# Reshaping a minibinder against an AA1-like domain protein

The target is an AA1-like domain-containing protein from Xylariales, possibly just one domain of it.

Target sequence: MHSIRLVLGLMVGVVTSKTFKYTLPSSVEATADCTLPGEFEISDFKVYTDFVDNTKNTTSFHYSDVDTGVDTSCQQNSTSKSTNTGAAQRWPCDDANVEFIYQTTTTGVSGLTLIEKACLESSTSLEASGLVKPDLICTNTTSSSTCTGKQSPLPGDFTSISPAPPQ

Starting minibinder, 79 residues: SSEEEYEHLLMHFIVQMTRWQKDPKEVKKIVEEFIQKFEEFLKEKDLSEEEKEIYREAARPFLRYYLEEYEEFQRRLQQ

Here is the predicted structure of the unmutated complex.
């Protein structure tokens, strides 16, 4: 680190590199002139399960990535529409550049997967993904379960990135 | 940890499948990549043969679930 603080803020190429938990493919390295997602935080994680009427079931949380400037609410309820078809379903957040998958089964990944789209202005769109596992406190009644995340905010890392052509 | 690394492999596979499940050529690539990386995971970690078998047993129902969908998709493509 050089002693000139202002130079550090303006000349970041030598001393302020961003370290990712994923390997950039060579095609991304050649065209990366956008901010790539590295880490995120979720907060206010809540899962409501209705034992009588499952159309009332909800999953909700808030999502933030300070590096990319994304800040959005995320929810899945009976009016939500997944963005894919198939075994695991992606749910869009209020900012559609963020999607999530939440699973608690043995035929998937137990936990919360966050997907953030990046580099949308370039010819190669990307999506980063990362997994977090909220520790929950649950309060049950005879008709429902409400589980909330113990840690808020809960930090997470992106560990995978892939091309995501526009659909 | 080894468990975290394994779960990242599963996450990557699921995310790719949710994007590409309707394209049989891409599904084949995704499945082949998962198998290759899973075998590399088993080799690169300092795991006993018992620990390797625990991971194989954990992966078996996951692979069976997605391979059944893959085989059904392939069958439809050939019609």

The site spans target strands bearing T113, I115, S129 and L131, together with loop residues including N84–A88, R90 and T107–V109. The binder meets it mainly through helix 1, with helix 3 alongside the loops. All structures and effects described here are computed, not measured. Each mutant is compared with the baseline, meaning the best design so far.

## Mutant 1: V15→W/R19→W/W20→I

With V15→W/R19→W/W20→I, the binder is predicted to grip far worse. In the baseline, these helix 1 residues meet target I115 and S129 (V15), A164 (R19) and P165 (W20). The mutant has no reliable placement. Tryptophan may be too large for position 15, though the mutations cannot be judged separately.

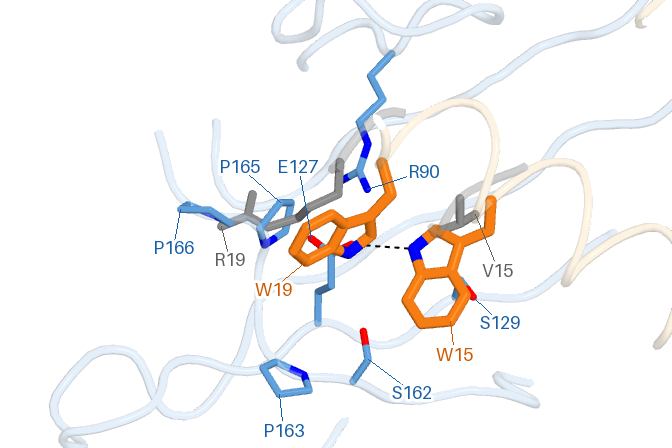
V15→W and R19→W near target R90, S129 and P165, with old side chains gray, new ones orange and target residues blue. Dashes in these pictures mark polar contacts in a single prediction; only those that persist from model to model count as bonds in the text.

## Mutant 2: K22→S/F62→L/Y65→L

For K22→S/F62→L/Y65→L, predicted binding shows no clear shift, so the baseline stays. Loop residue 22 releases target T85. On helix 3, L62 only grazes target T107 and G108, while L65 keeps target A87 but loses T107. These flanking positions appear to tolerate some trimming.

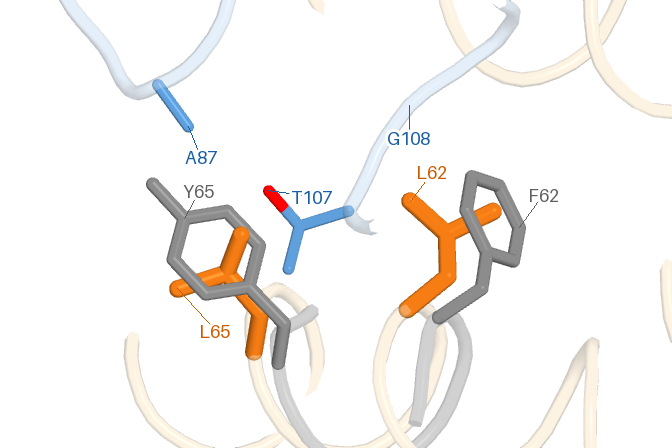
Y65→L and F62→L beside target A87, T107 and G108.

## Mutant 3: E7→W/M11→Q/F62→P

The E7→W/M11→Q/F62→P mutant performs far worse than the baseline in the prediction. W7 covers more surface but gives up the salt bridge to target K133. M11 lies across target T113 and S129–L131, whereas polar Q11 retains only L131. P62 leaves target G108 and may distort helix 3.

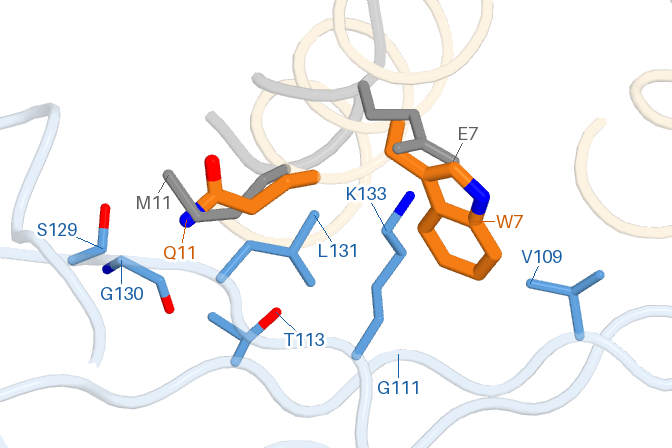
E7→W and M11→Q with target T113, L131 and K133.

## Mutant 4: V15→I/F62→A/E69→K

Here V15→I/F62→A/E69→K sharply lowers predicted binding. I15 adds target T113 but lacks valine's backbone hydrogen bond to target R90. A62 loses target G108, while K69 settles against target A87. Binder I14 and T18 also shed contacts, suggesting that helix 1 shifts.

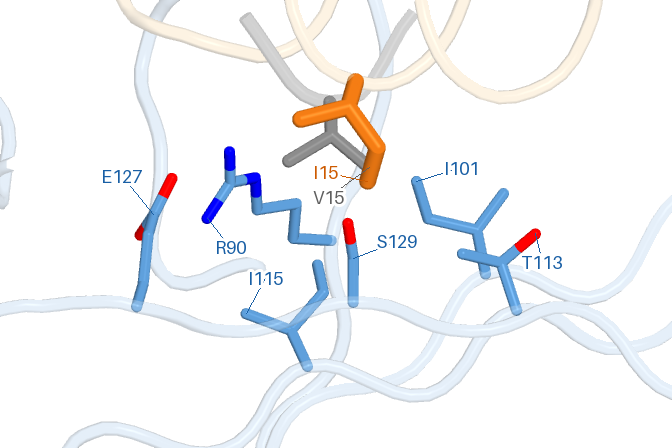
V15→I among target R90, T113, I115 and S129.

## Mutant 5: Q16→H/T18→V/Y65→E

With Q16→H/T18→V/Y65→E, the modelled grip is worse. H16 keeps a hydrogen bond to target S162 and adds one to S129. However, V18 loses threonine's hold on target N84, A88 and R90, and E65 leaves target A87. Valine resembles threonine in size but has no hydroxyl to offer R90, which may outweigh the gains.

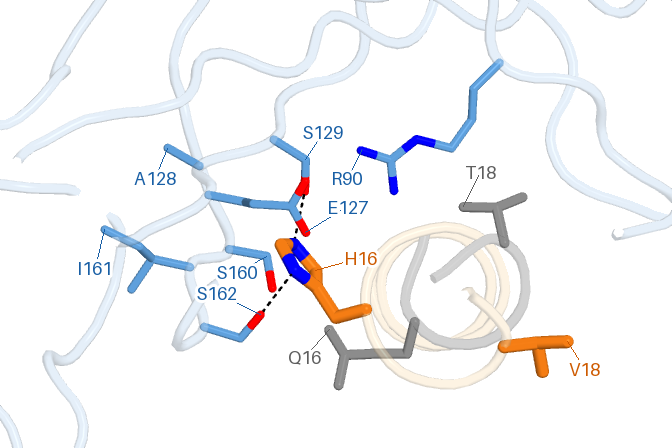
Q16→H and T18→V with target R90, S129 and S162.

## Mutant 6: L10→R/F62→Y/E69→G

For L10→R/F62→Y/E69→G, computed binding moves steeply downward. Position 10 trades a hydrophobic contact with target V109 for one with T105, and neither Y62 nor G69 holds the target steadily. Charge probably suits the V109 patch poorly, and glycine may loosen helix 3.

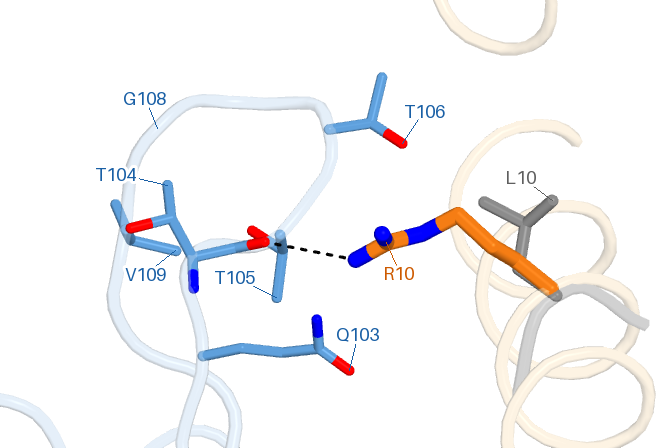
L10→R near target T105 and V109.

## Mutant 7: H12→Q/T18→L/E69→F

The H12→Q/T18→L/E69→F mutant is predicted to fare far worse than the baseline. No dependable bound arrangement emerges, so its contacts are unknown. It replaces the side chains that hydrogen-bond to target S160 (H12) and R90 (T18), and leucine cannot supply such a bond.

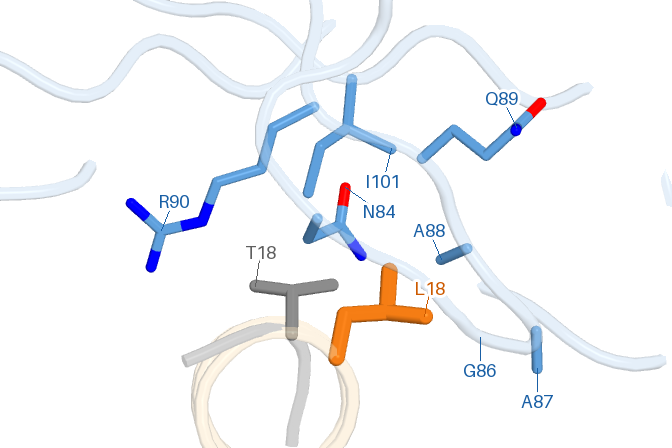
T18→L overlaid on the baseline pose, near target N84, A88 and R90.

## Mutant 8: I14→L/V15→D/T18→V

Here I14→L/V15→D/T18→V greatly reduces expected binding, and the placement is uncertain. Baseline I14 rests on target G108 and V109. Plausible costs are the charge of D15 beside hydrophobic target I115 and, again, the missing hydroxyl at position 18.

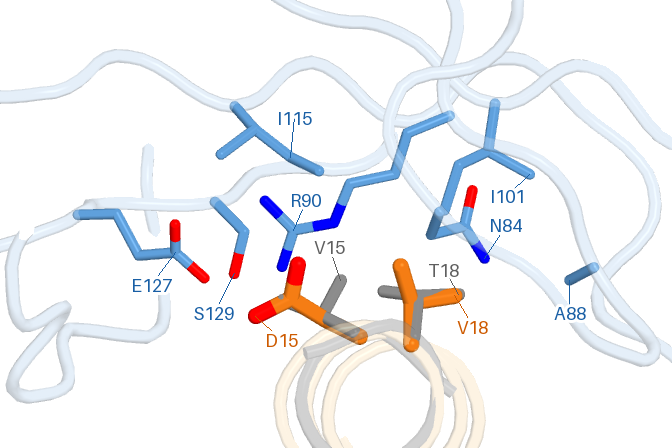
T18→V and V15→D overlaid on the baseline pose, near target R90 and I115.

## Mutant 9: E7→V/L10→F/E69→F

With E7→V/L10→F/E69→F, the predicted grip is far weaker. V7 still touches target K133 but cannot pair with its charge. F10 stays on target V109 while binder I14 loses it, perhaps through crowding. F69 finds no stable partner.

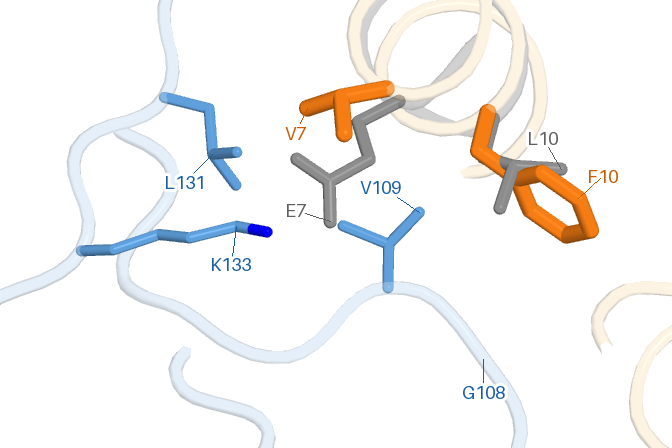
E7→V and L10→F beside target V109 and K133.

## Mutant 10: Q21→E/I35→N/F73→V

For Q21→E/I35→N/F73→V, predicted binding moves upward, and all three mutations enter the baseline. Loop residue Q21 only brushes target T85–A87, whereas E21 nestles against target N84 and T85 and hydrogen-bonds to the backbone of T85 and G86. A carboxylate is a good partner for backbone NH groups, which may explain the gain, although no mutant isolates it. N35 on helix 2 makes no lasting target contact, and V73 now skims the same target loop.

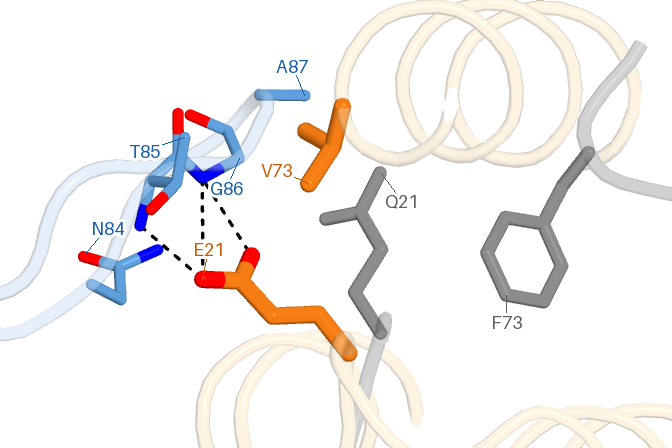
Q21→E and F73→V at target N84–A87.

## Mutant 11: E7→I/L10→I/I14→L

The E7→I/L10→I/I14→L mutant is predicted to do worse than the new baseline. I10 keeps target V109, and L14 firms up faint contacts with target A88, I101 and V109. Yet I7 forfeits the salt bridge to target K133, a possible cause. Binder Y66 also loses a hydrogen bond to target Q103.

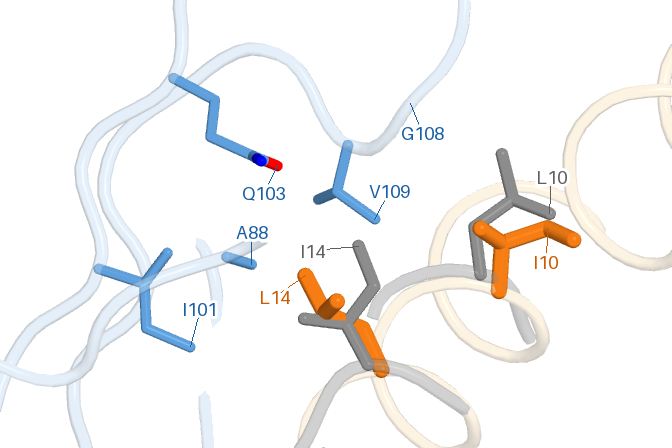
I14→L and L10→I with target A88, I101 and V109.

## Mutant 12: T18→F/R19→I/V73→M

Here T18→F/R19→I/V73→M cuts modelled binding severely, leaving no trustworthy complex. Phenylalanine probably overfills the space T18 occupies, and isoleucine cannot reproduce the salt bridge that baseline R19 now makes with target E127. The part played by M73 is unclear.

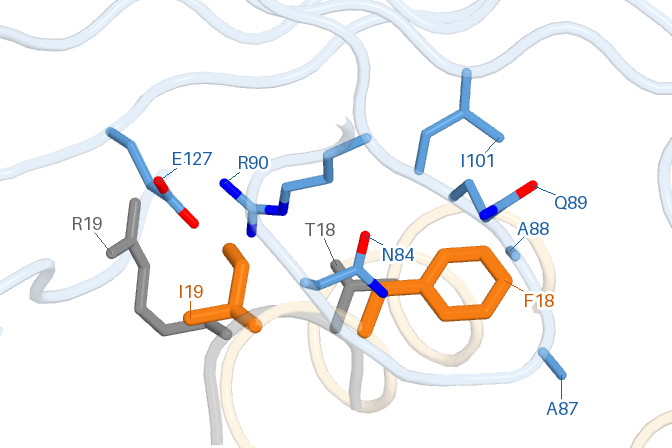
R19→I and T18→F overlaid on the baseline pose, near target A88, R90 and E127.

## Mutant 13: M11→R/T18→W/R19→Y

With M11→R/T18→W/R19→Y, the binder is expected to hold far less well, and it cannot be placed reliably. R11 would bring charge toward target L131, W18 would likely crowd target A88 and R90, and Y19 has no charge to offer target E127.

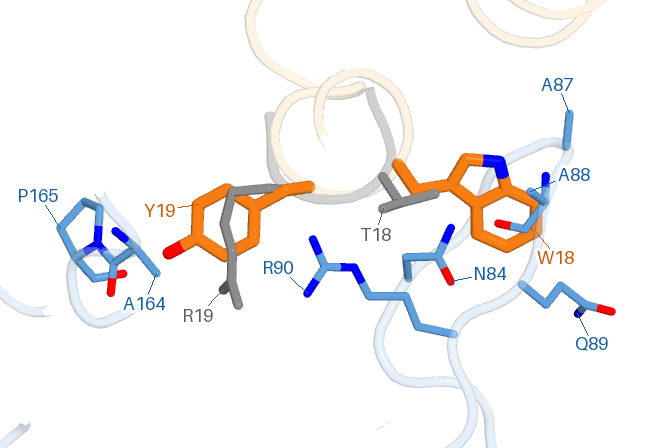
T18→W and R19→Y overlaid on the baseline pose, near target A88, R90 and A164.

## Mutant 14: E7→R/L10→P/V15→S

For E7→R/L10→P/V15→S, predicted binding falls steeply, with no convincing bound structure. Each mutation has a possible cost: R7 may repel target K133, P10 may kink helix 1, and S15 offers little hydrophobic surface to target I115.

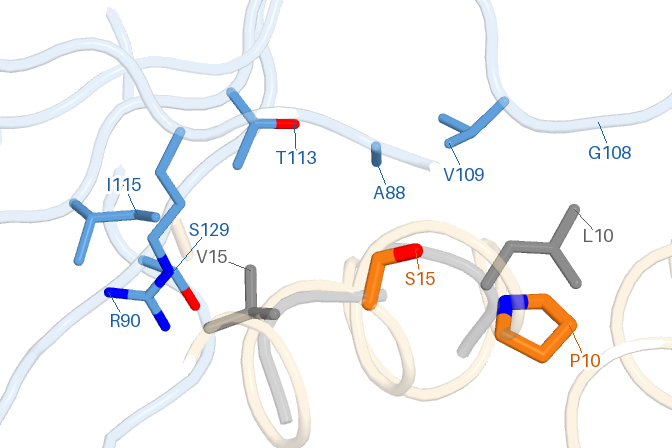
V15→S and L10→P overlaid on the baseline pose, near target V109, I115 and S129.

## Mutant 15: W20→Y/P61→R/Y65→I

The W20→Y/P61→R/Y65→I mutant outperforms the baseline in the prediction and replaces it. W20 leans on target P165, whereas Y20 hydrogen-bonds to the backbone of target P163. Position 65 moves from target A87 to T107, and binder E21 gains a hydrogen bond to target N84. R61 hardly reaches target T106, but removing proline may steady helix 3. The bond from Y66 to target Q103 disappears here too, so it seems dispensable. No single mutation can take the credit.

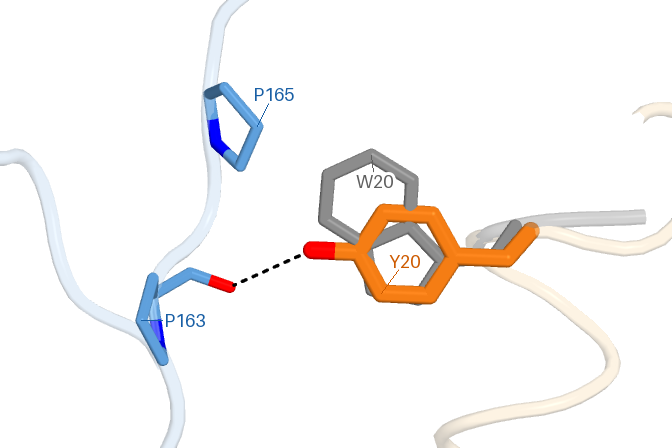
W20→Y beside target P163 and P165.

## What this target wants

Mutant 15 is the best design overall, carrying W20→Y/Q21→E/I35→N/P61→R/Y65→I/F73→V. Its predicted binding is far better than that of the start, and its interface is modelled with confidence.

Final sequence: SSEEEYEHLLMHFIVQMTRYEKDPKEVKKIVEEFNQKFEEFLKEKDLSEEEKEIYREAARRFLRIYLEEYEEVQRRLQQ

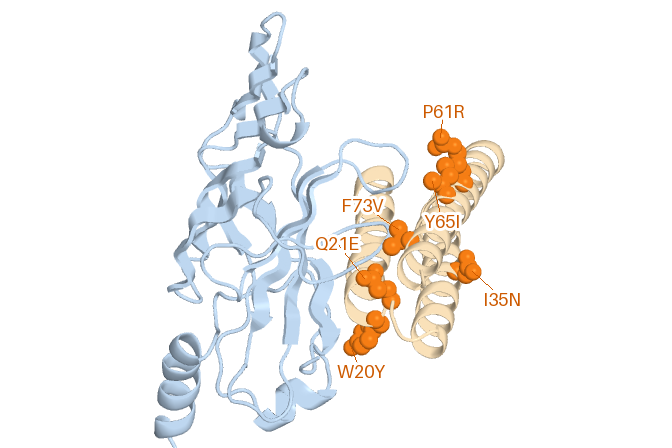
The final complex, with the target pale blue, the binder pale orange and side chains that differ from the start as orange spheres.

The predictions favor keeping the central face of helix 1 and refining its surroundings, though every preference is inferred from grouped mutations. That face calls for moderately sized hydrophobic side chains: L10 and I14 against target V109, M11 across target T113 and L131, and V15 against target I115. Around them, E7 pairs with target K133, H12 and Q16 hydrogen-bond to target S160 and S162, small polar T18 bonds to target R90, and R19 pairs with target E127.

At the edges, the predictions favor side chains that can bond to the target backbone, such as Y20 and E21, along with nonpolar surface at positions 62, 65 and 66 against the target loops. They disfavor losing the acid at position 7, adding charge at 10, 11 or 15, adding bulk at 15 or 18, removing the hydroxyl at 18, and introducing proline into the contacting helices.